The target is a bacterial cyclase, or possibly one domain of it, and the binder is a nanobody of 121 residues.

Target sequence: MNQYVSVTVWKWSEPLDWVKMQEEQAGYMKDAPKGTTVRWFQIDEKTHGSVLTFASKEVYDNMKAEVDEHRSTQTACELIHVHEGVVKAESWAQACDHGH

Starting nanobody sequence: QVQLQESGGGLVQPGGSLRLSCAASGRKFLFSAMSWFRQAPGKEREFVAVARGGSGETFYADSVQGRFTVSRDDAKNTVYLQMNSLKPEDTAVYYCAIRPWLRRDDDYPYWGQGTQVTVSS

Predicted complex (target, then binder):
Amino acid sequence: MNQYVSVTVWKWSEPLDWVKMQEEQAGYMKDAPKGTTVRWFQIDEKTHGSVLTFASKEVYDNMKAEVDEHRSTQTACELIHVHEGVVKAESWAQACDHGH
Amino acid sequence: QVQLQESGGGLVQPGGSLRLSCAASGRKFLFSAMSWFRQAPGKEREFVAVARGGSGETFYADSVQGRFTVSRDDAKNTVYLQMNSLKPEDTAVYYCAIRPWLRRDDDYPYWGQGTQVTVSS
């Protein structure tokens, strides 16, 4: 099954506290479905983005109630973008051989 | 509406066994942490055991380690607590609680009404 991606952008009322945010992210991932990955990245002083990938759309659909509830109950930040979809293509660069 | 209903409590002699069940309804909790807490008369509610959704990992309070086993049946949306080698100090109201994914470890928004377990000769 193809992976499913949810990309979000969040605006905070205070500057980002990455120490606290990384602790929160690690806590969330303890119970994540197998094969789930997440990356949070800084866009500016008060804005972060998130790339959340589930093993399939079916996995995401089973978690959608929890995801929607989490997103709607944040008080320190506001969700400003959501883009979601099925992964249709994926590739990565290989390391070059040394001495070639 | 989410509801949690515990069952299986009762009176048992020291050394006996009981199995508690907690059926959740209103939505599925496939990847939520499903936990048991207990409260003895005059005491603070305390953590007993948790079955984590994603990893399936279990964790126990020291006072019950080796005697209690938590398990879950995700198809039935149900968590169980097998209690063996029961002692008088295990006497309490036992509550199930569910923490949906994306909550902090101590944030349990869903609780059952509790089931009484009494260990007495």

The site on the target includes a helical stretch bearing Y28, K30 and D31, the loop residues A32 and P33, the strand residue L52, and a second helical stretch from N62 to T73. Residues are numbered sequentially along each chain, without an antibody numbering scheme. All structures and binding effects described here are inferred by computation, not observed in experiments.

Mutations are always in the nanobody. Each variant is compared with the parent sequence, meaning the best design so far.

The first variant combines G53A in CDR2 with R99G in CDR3. G53 only grazes target D31, while R99 forms a salt bridge with it. The modelled interface deteriorates, and no reliable pose emerges. Losing the charge pair is a plausible cause, although the added methyl group could also contribute.

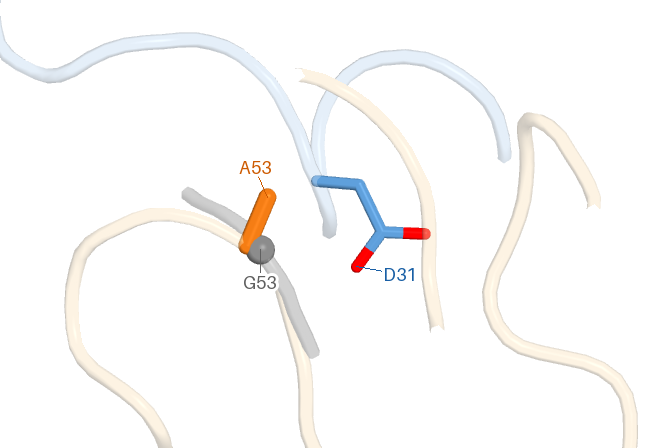
G53A near target D31, with the variant laid onto the earlier pose; in close-ups the old side chain is gray, the new one orange and target residues blue. Only one of the repeated predictions is pictured each time, with dashes for its possible hydrogen bonds; only those that persist from model to model count as bonds in the text.

Next come G54K in CDR2 and L102G in CDR3. G54 makes a backbone-to-backbone hydrogen bond with target D31, and L102 packs against target Y28, V67 and H70. Predicted binding is improved, and this variant becomes the parent sequence. K54 has no steady partner and G102 only brushes the target, but CDR1 gains contacts: R27 meets target A65, and F31 both packs against and hydrogen-bonds to target E66. Removing the leucine may let the nanobody settle differently against that helix, though neither mutation is tested alone.

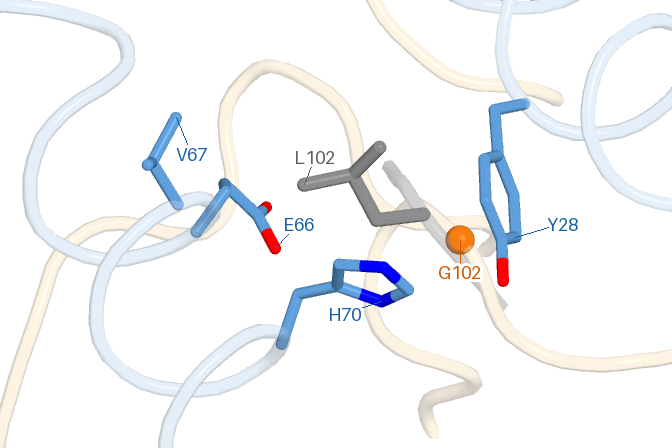
L102G with target Y28, E66, V67 and H70.

L30I and R99S alter a CDR1 leucine resting on target N62 and the arginine paired with target D31. The pair is predicted to be strongly deleterious, and the model cannot place the nanobody with confidence. Serine is too short and uncharged to replace the salt bridge, but isoleucine's branching near the backbone may matter too.

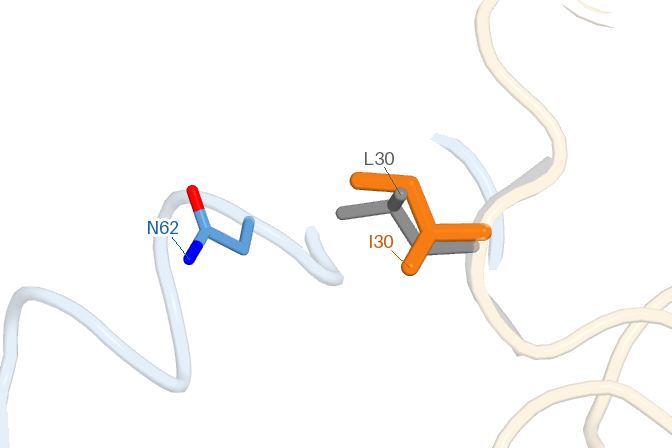
L30I beside target N62.

Within CDR1, F29Y is combined with F31G. F29 hardly touches target E66, whereas F31 packs against target P33, N62, M63 and E66 and hydrogen-bonds to E66 through its backbone. Predicted binding is reduced. Y29 remains peripheral, and G31 keeps only the backbone bond. Elsewhere, K54 moves against target K30 and D31, and W101 loses its backbone bond to target E66 and its packing on H70. The cost cannot be assigned to either mutation alone.

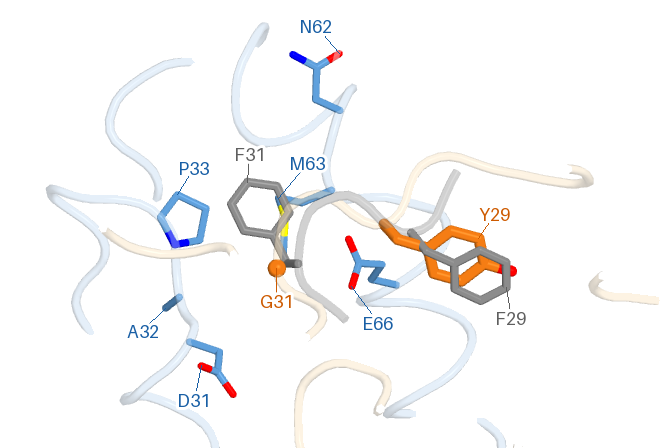
F31G and F29Y with target P33, N62, M63 and E66.

W101F and P109D both lie in CDR3. W101 hydrogen-bonds to the backbone of target Y28 and packs against both helical stretches, including M63 and V67; P109 has no steady contact. The modelled interface deteriorates sharply, leaving no dependable pose. Phenylalanine is smaller and lacks the indole's hydrogen-bond donor, a likely explanation, although replacing the proline could also disturb the loop.

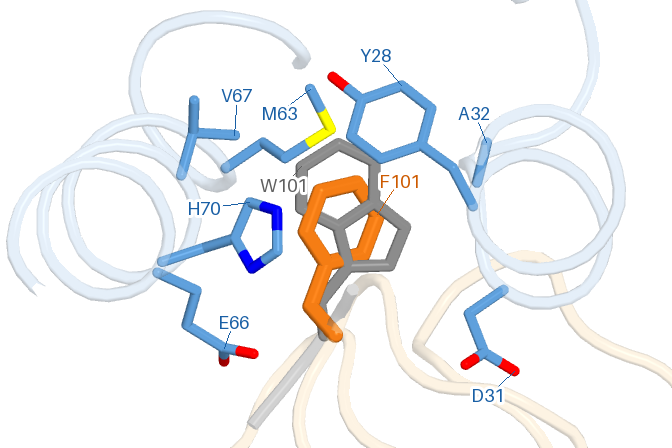
W101F among target Y28, D31, M63, V67 and H70.

F31G is now paired with K54G. It removes the ring lying against target P33, N62, M63 and E66, while K54G removes a lysine with no steady partner. The combination is predicted to be beneficial and is carried forward as the parent sequence. G54 recovers its backbone bond with target D31, and G31 keeps the one with target E66. Nanobody L30 shifts from target N62 onto P33 and M63 and adds a backbone bond to E66, apparently taking over some of the ring's role. The earlier F31G variant carried K54 and Y29, so the value of a mutation may depend on its companions.

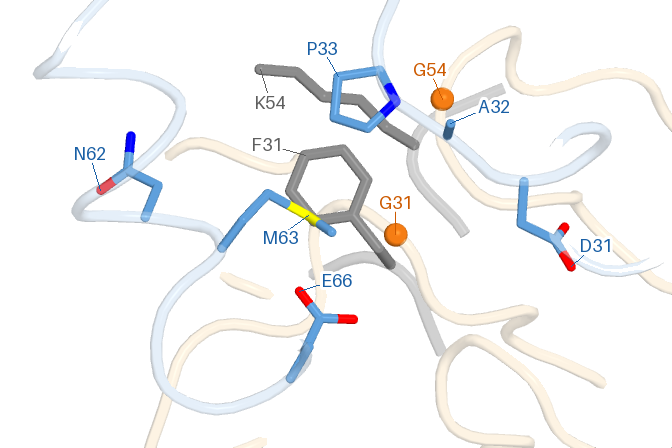
F31G and K54G with target D31, P33, M63 and E66.

The next variant carries S32Y and W101Q. In CDR1, S32 hydrogen-bonds to target E66 through both backbone and side chain; W101 packs against target Y28, D31, L52, M63, E66 and V67. These mutations are predicted to impair binding severely, and no convincing pose is found. Glutamine offers little of tryptophan's nonpolar surface, and tyrosine probably cannot put its hydroxyl where serine does.

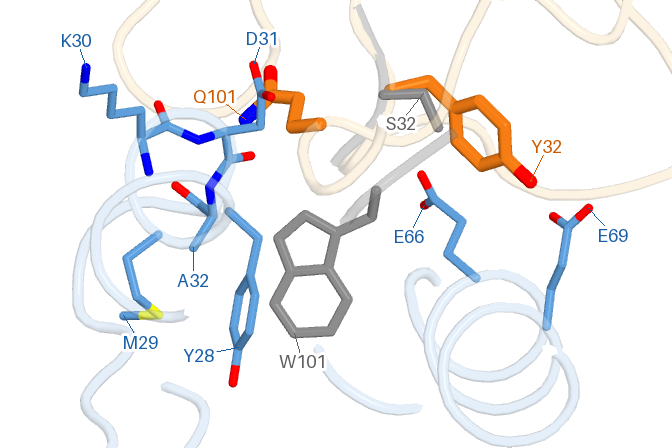
W101Q and S32Y laid onto the earlier pose, near target Y28, D31, E66 and E69.

G53Y is a single mutation of a glycine whose backbone now hydrogen-bonds to target D31. Predicted binding is greatly reduced. The tyrosine packs on target P33, but the backbone bond disappears, and nanobody L30 gives up target P33, M63 and E66 to return to N62. The new ring seems to disrupt a close fit that is worth more than its own contact.

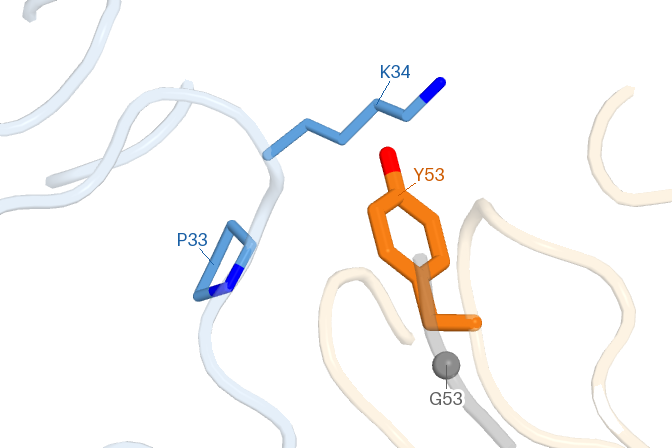
G53Y near target P33 and K34, with the old binder laid onto the new pose.

L30G removes the side chain lying on target P33 and M63, and the accompanying P100R replaces a CDR3 proline that packs on target E69. The modelled interface deteriorates markedly. G30 retains only its backbone bond to target E66. R100 forms a salt bridge with target E69, but nanobody R103 loses its own. The variant thus appears to exchange one charge pair for another while sacrificing nonpolar packing and the proline's rigidity.

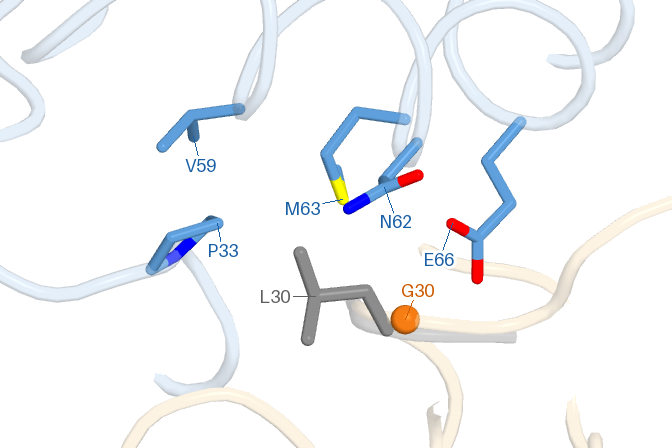
L30G with target P33, N62, M63 and E66.

In CDR2, R52Y is combined with S55V. R52 forms a salt bridge with target D31 and lies against the like-charged target K30; S55 skims target A32. The pair is predicted to be deleterious. Y52 packs on target D31 without pairing its charge, and V55 finds no steady contact. Relief from the nearby lysine's charge may not repay the lost salt bridge.

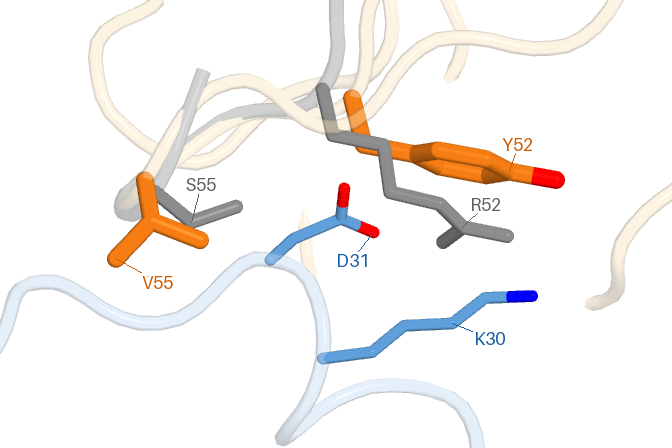
R52Y and S55V with target K30 and D31.

F29P and R99N change a residue at the fringe of target E66 and the CDR3 arginine paired with target D31. Predicted binding is much reduced, with no trustworthy pose. Asparagine cannot supply the positive charge, which fits the earlier substitutions of R99, but proline could independently distort CDR1.

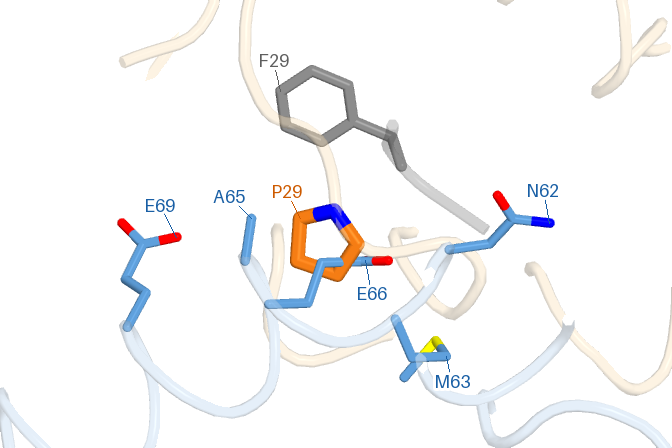
F29P laid onto the earlier pose, near target N62, A65, E66 and E69.

G31D and G54D replace glycines whose backbones hydrogen-bond to target E66 and target D31, respectively. Together they are predicted to impair binding greatly, and the model finds no settled placement. Each mutation puts a carboxylate near an acidic target residue, so repulsion is a reasonable inference, perhaps compounded by crowding.

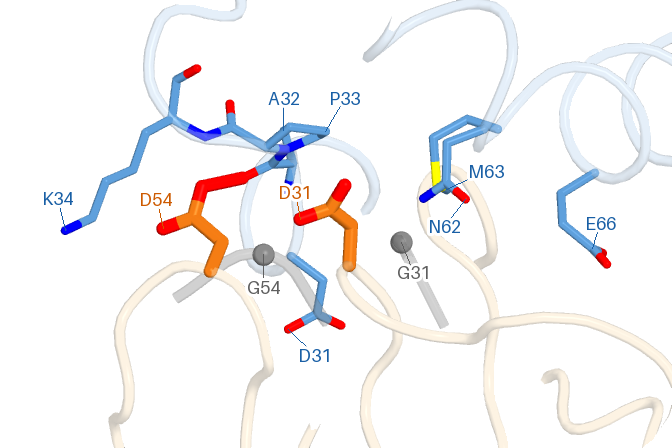
G31D and G54D near target D31, P33, M63 and E66.

R52Y returns alongside W101H, changing the arginine beside target K30 and D31 and the tryptophan that reaches target Y28, L52, M63 and V67. The modelled interface deteriorates substantially, and the pose shifts. Y52 packs on target K30. H101 keeps the bond to the backbone of target Y28 and adds hydrogen bonds to target Y28 and D31, but no longer reaches L52, E66 or V67. Extra polar contacts apparently do not compensate for the smaller ring and the missing arginine.

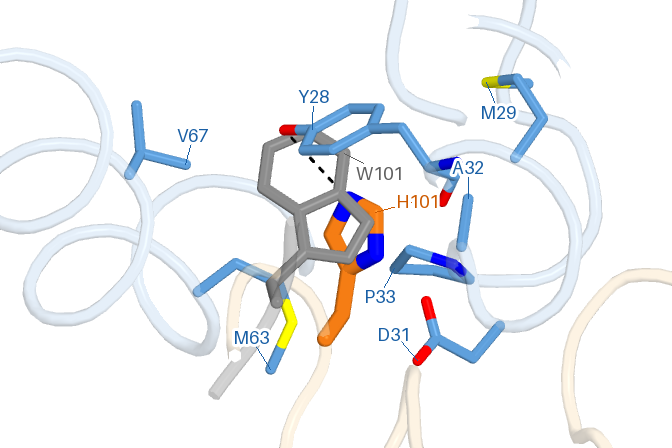
W101H with target Y28, D31, P33, M63 and V67.

W101Y changes only the tryptophan, with its broad packing and its bond to the backbone of target Y28. This mutation is predicted to be deleterious. Tyrosine packs on target Y28, M63, E66 and H70, but loses the hydrogen bond and the contacts with target D31, L52 and V67. With no second mutation involved, this suggests that the indole's particular shape and donor matter beyond aromatic character.

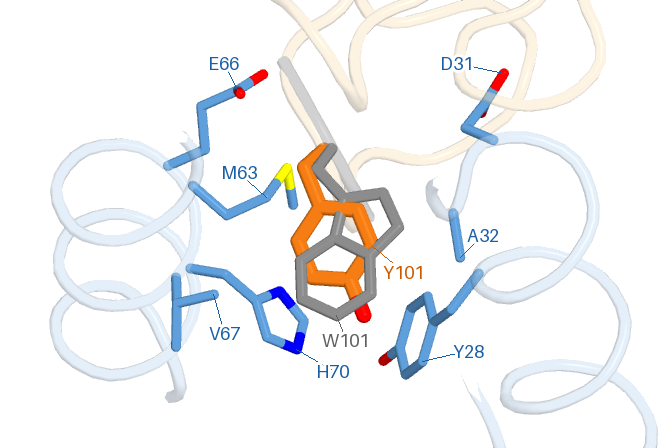
W101Y with target Y28, M63, E66, V67 and H70.

G31N and R99N affect the glycine bonded to target E66 and the arginine paired with target D31. Predicted binding falls steeply, and the pose is unresolved. Every variant lacking R99 has lost a reliable pose, which points to its salt bridge, although each also carries another mutation. Here asparagine might additionally crowd CDR1.

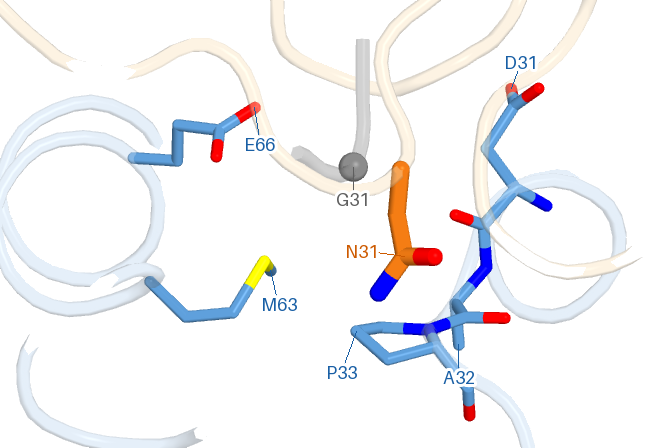
G31N laid onto the earlier pose, near target D31, P33, M63 and E66.

G31F restores the starting phenylalanine where the backbone meets target E66, while P100L replaces the proline against target E69. The combination is predicted to be highly deleterious and yields no confident placement. Phenylalanine was accommodated in earlier parents, so its size alone is an incomplete explanation. Losing the proline may loosen CDR3 between R99 and W101.

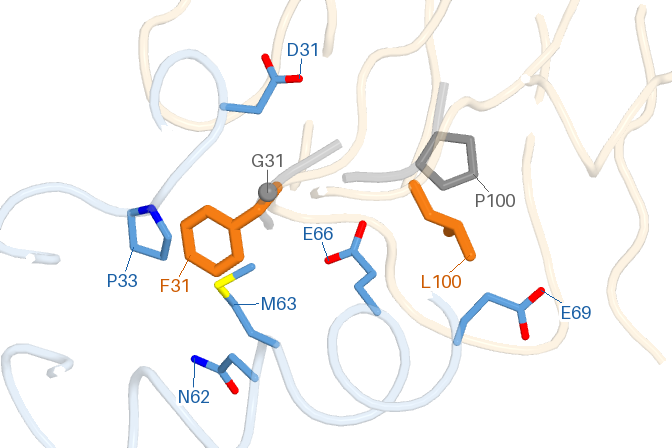
G31F and P100L with target P33, M63, E66 and E69.

G53N gives a modest polar side chain to the CDR2 glycine whose backbone bonds to target D31. The modelled interface deteriorates severely. N53 merely grazes target D31, and nanobody L30 again loses target P33 and gains N62. Since asparagine and tyrosine both cost the backbone bond, this turn probably needs glycine's compactness or conformational freedom.

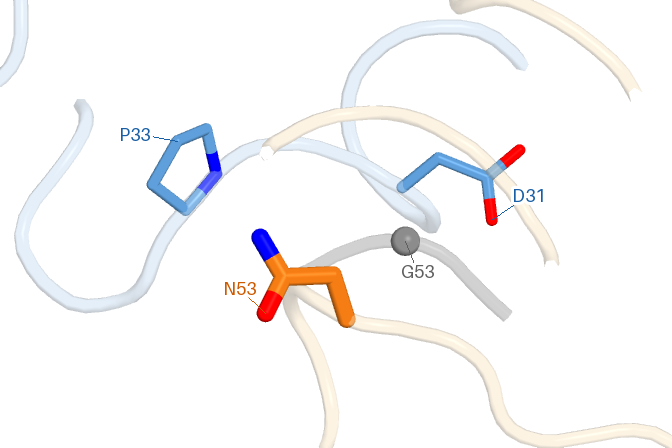
G53N beside target D31 and P33.

G31S adds a small hydroxyl-bearing side chain at the CDR1 position hydrogen-bonded to target E66. It is predicted to impair binding. Serine keeps that bond, adds one to the backbone of target D31 and packs on target M63. However, nanobody L30 leaves target P33 and M63 for N62, so the local gains may come at the expense of a neighbor's packing.

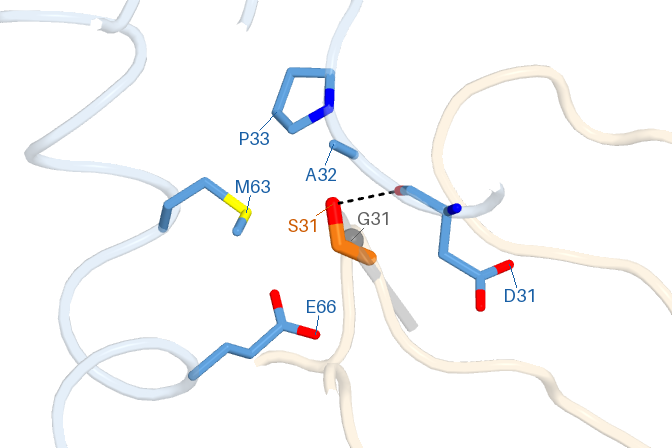
G31S with target D31, P33, M63 and E66.

F29Y is made on its own, adding a hydroxyl to the ring that barely reaches target E66. The modelled interface improves, and the mutation is kept. Y29 still only brushes target E66, while nanobody K28 gains packing on target N62. A small adjustment of CDR1 is possible, but the contacts do not clearly explain the gain. The same mutation belonged to a poorer variant when K54 was present, again suggesting that context matters.

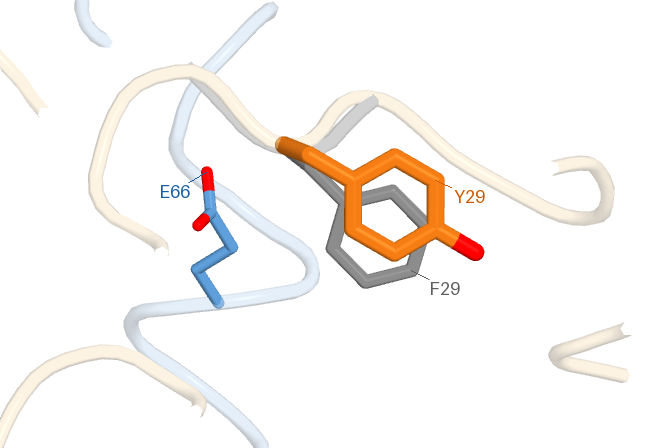
F29Y near target E66.

This variant is the best design overall. It differs from the start by F29Y, F31G and L102G, since position 54 has returned to glycine. Its predicted binding is much improved over the starting design, although the modelled interface is only moderately confident.

Final nanobody sequence: QVQLQESGGGLVQPGGSLRLSCAASGRKYLGSAMSWFRQAPGKEREFVAVARGGSGETFYADSVQGRFTVSRDDAKNTVYLQMNSLKPEDTAVYYCAIRPWGRRDDDYPYWGQGTQVTVSS

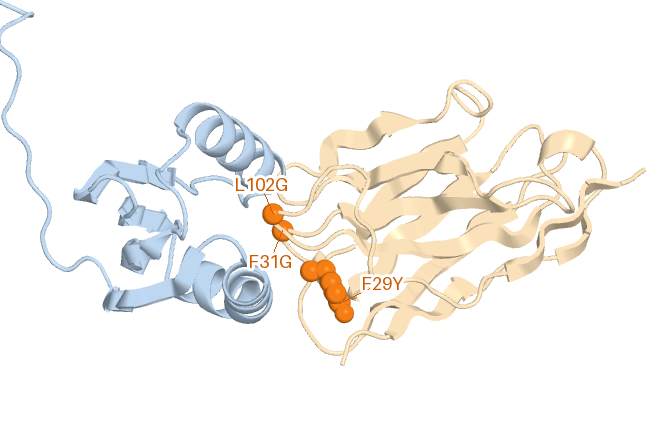
The final complex, with the target pale blue, the binder pale orange and side chains that differ from the start shown as orange spheres.

For this target, the predictions favor tryptophan at nanobody position 101, packing among target Y28, L52, M63 and V67 and hydrogen-bonding to the backbone of Y28. Around it they favor arginines facing acidic residues: R99 at target D31, and R27 and R103 at target E69. R52 and P100 also appear worth keeping, though neither is tested alone.

They also favor a close backbone approach. Glycines at nanobody positions 53 and 54 bond to target D31, while the backbones of L30, G31 and S32, together with the serine hydroxyl, engage target E66. Leucine at position 30 supplies packing on target M63, and the best design has tyrosine at 29 and glycine at 102. The predictions disfavor smaller replacements for W101, side chains at position 53, loss of R99 and acidic groups near target D31 or E66. A new contact is generally a poor trade when it dislodges the packing or backbone bonds beside it.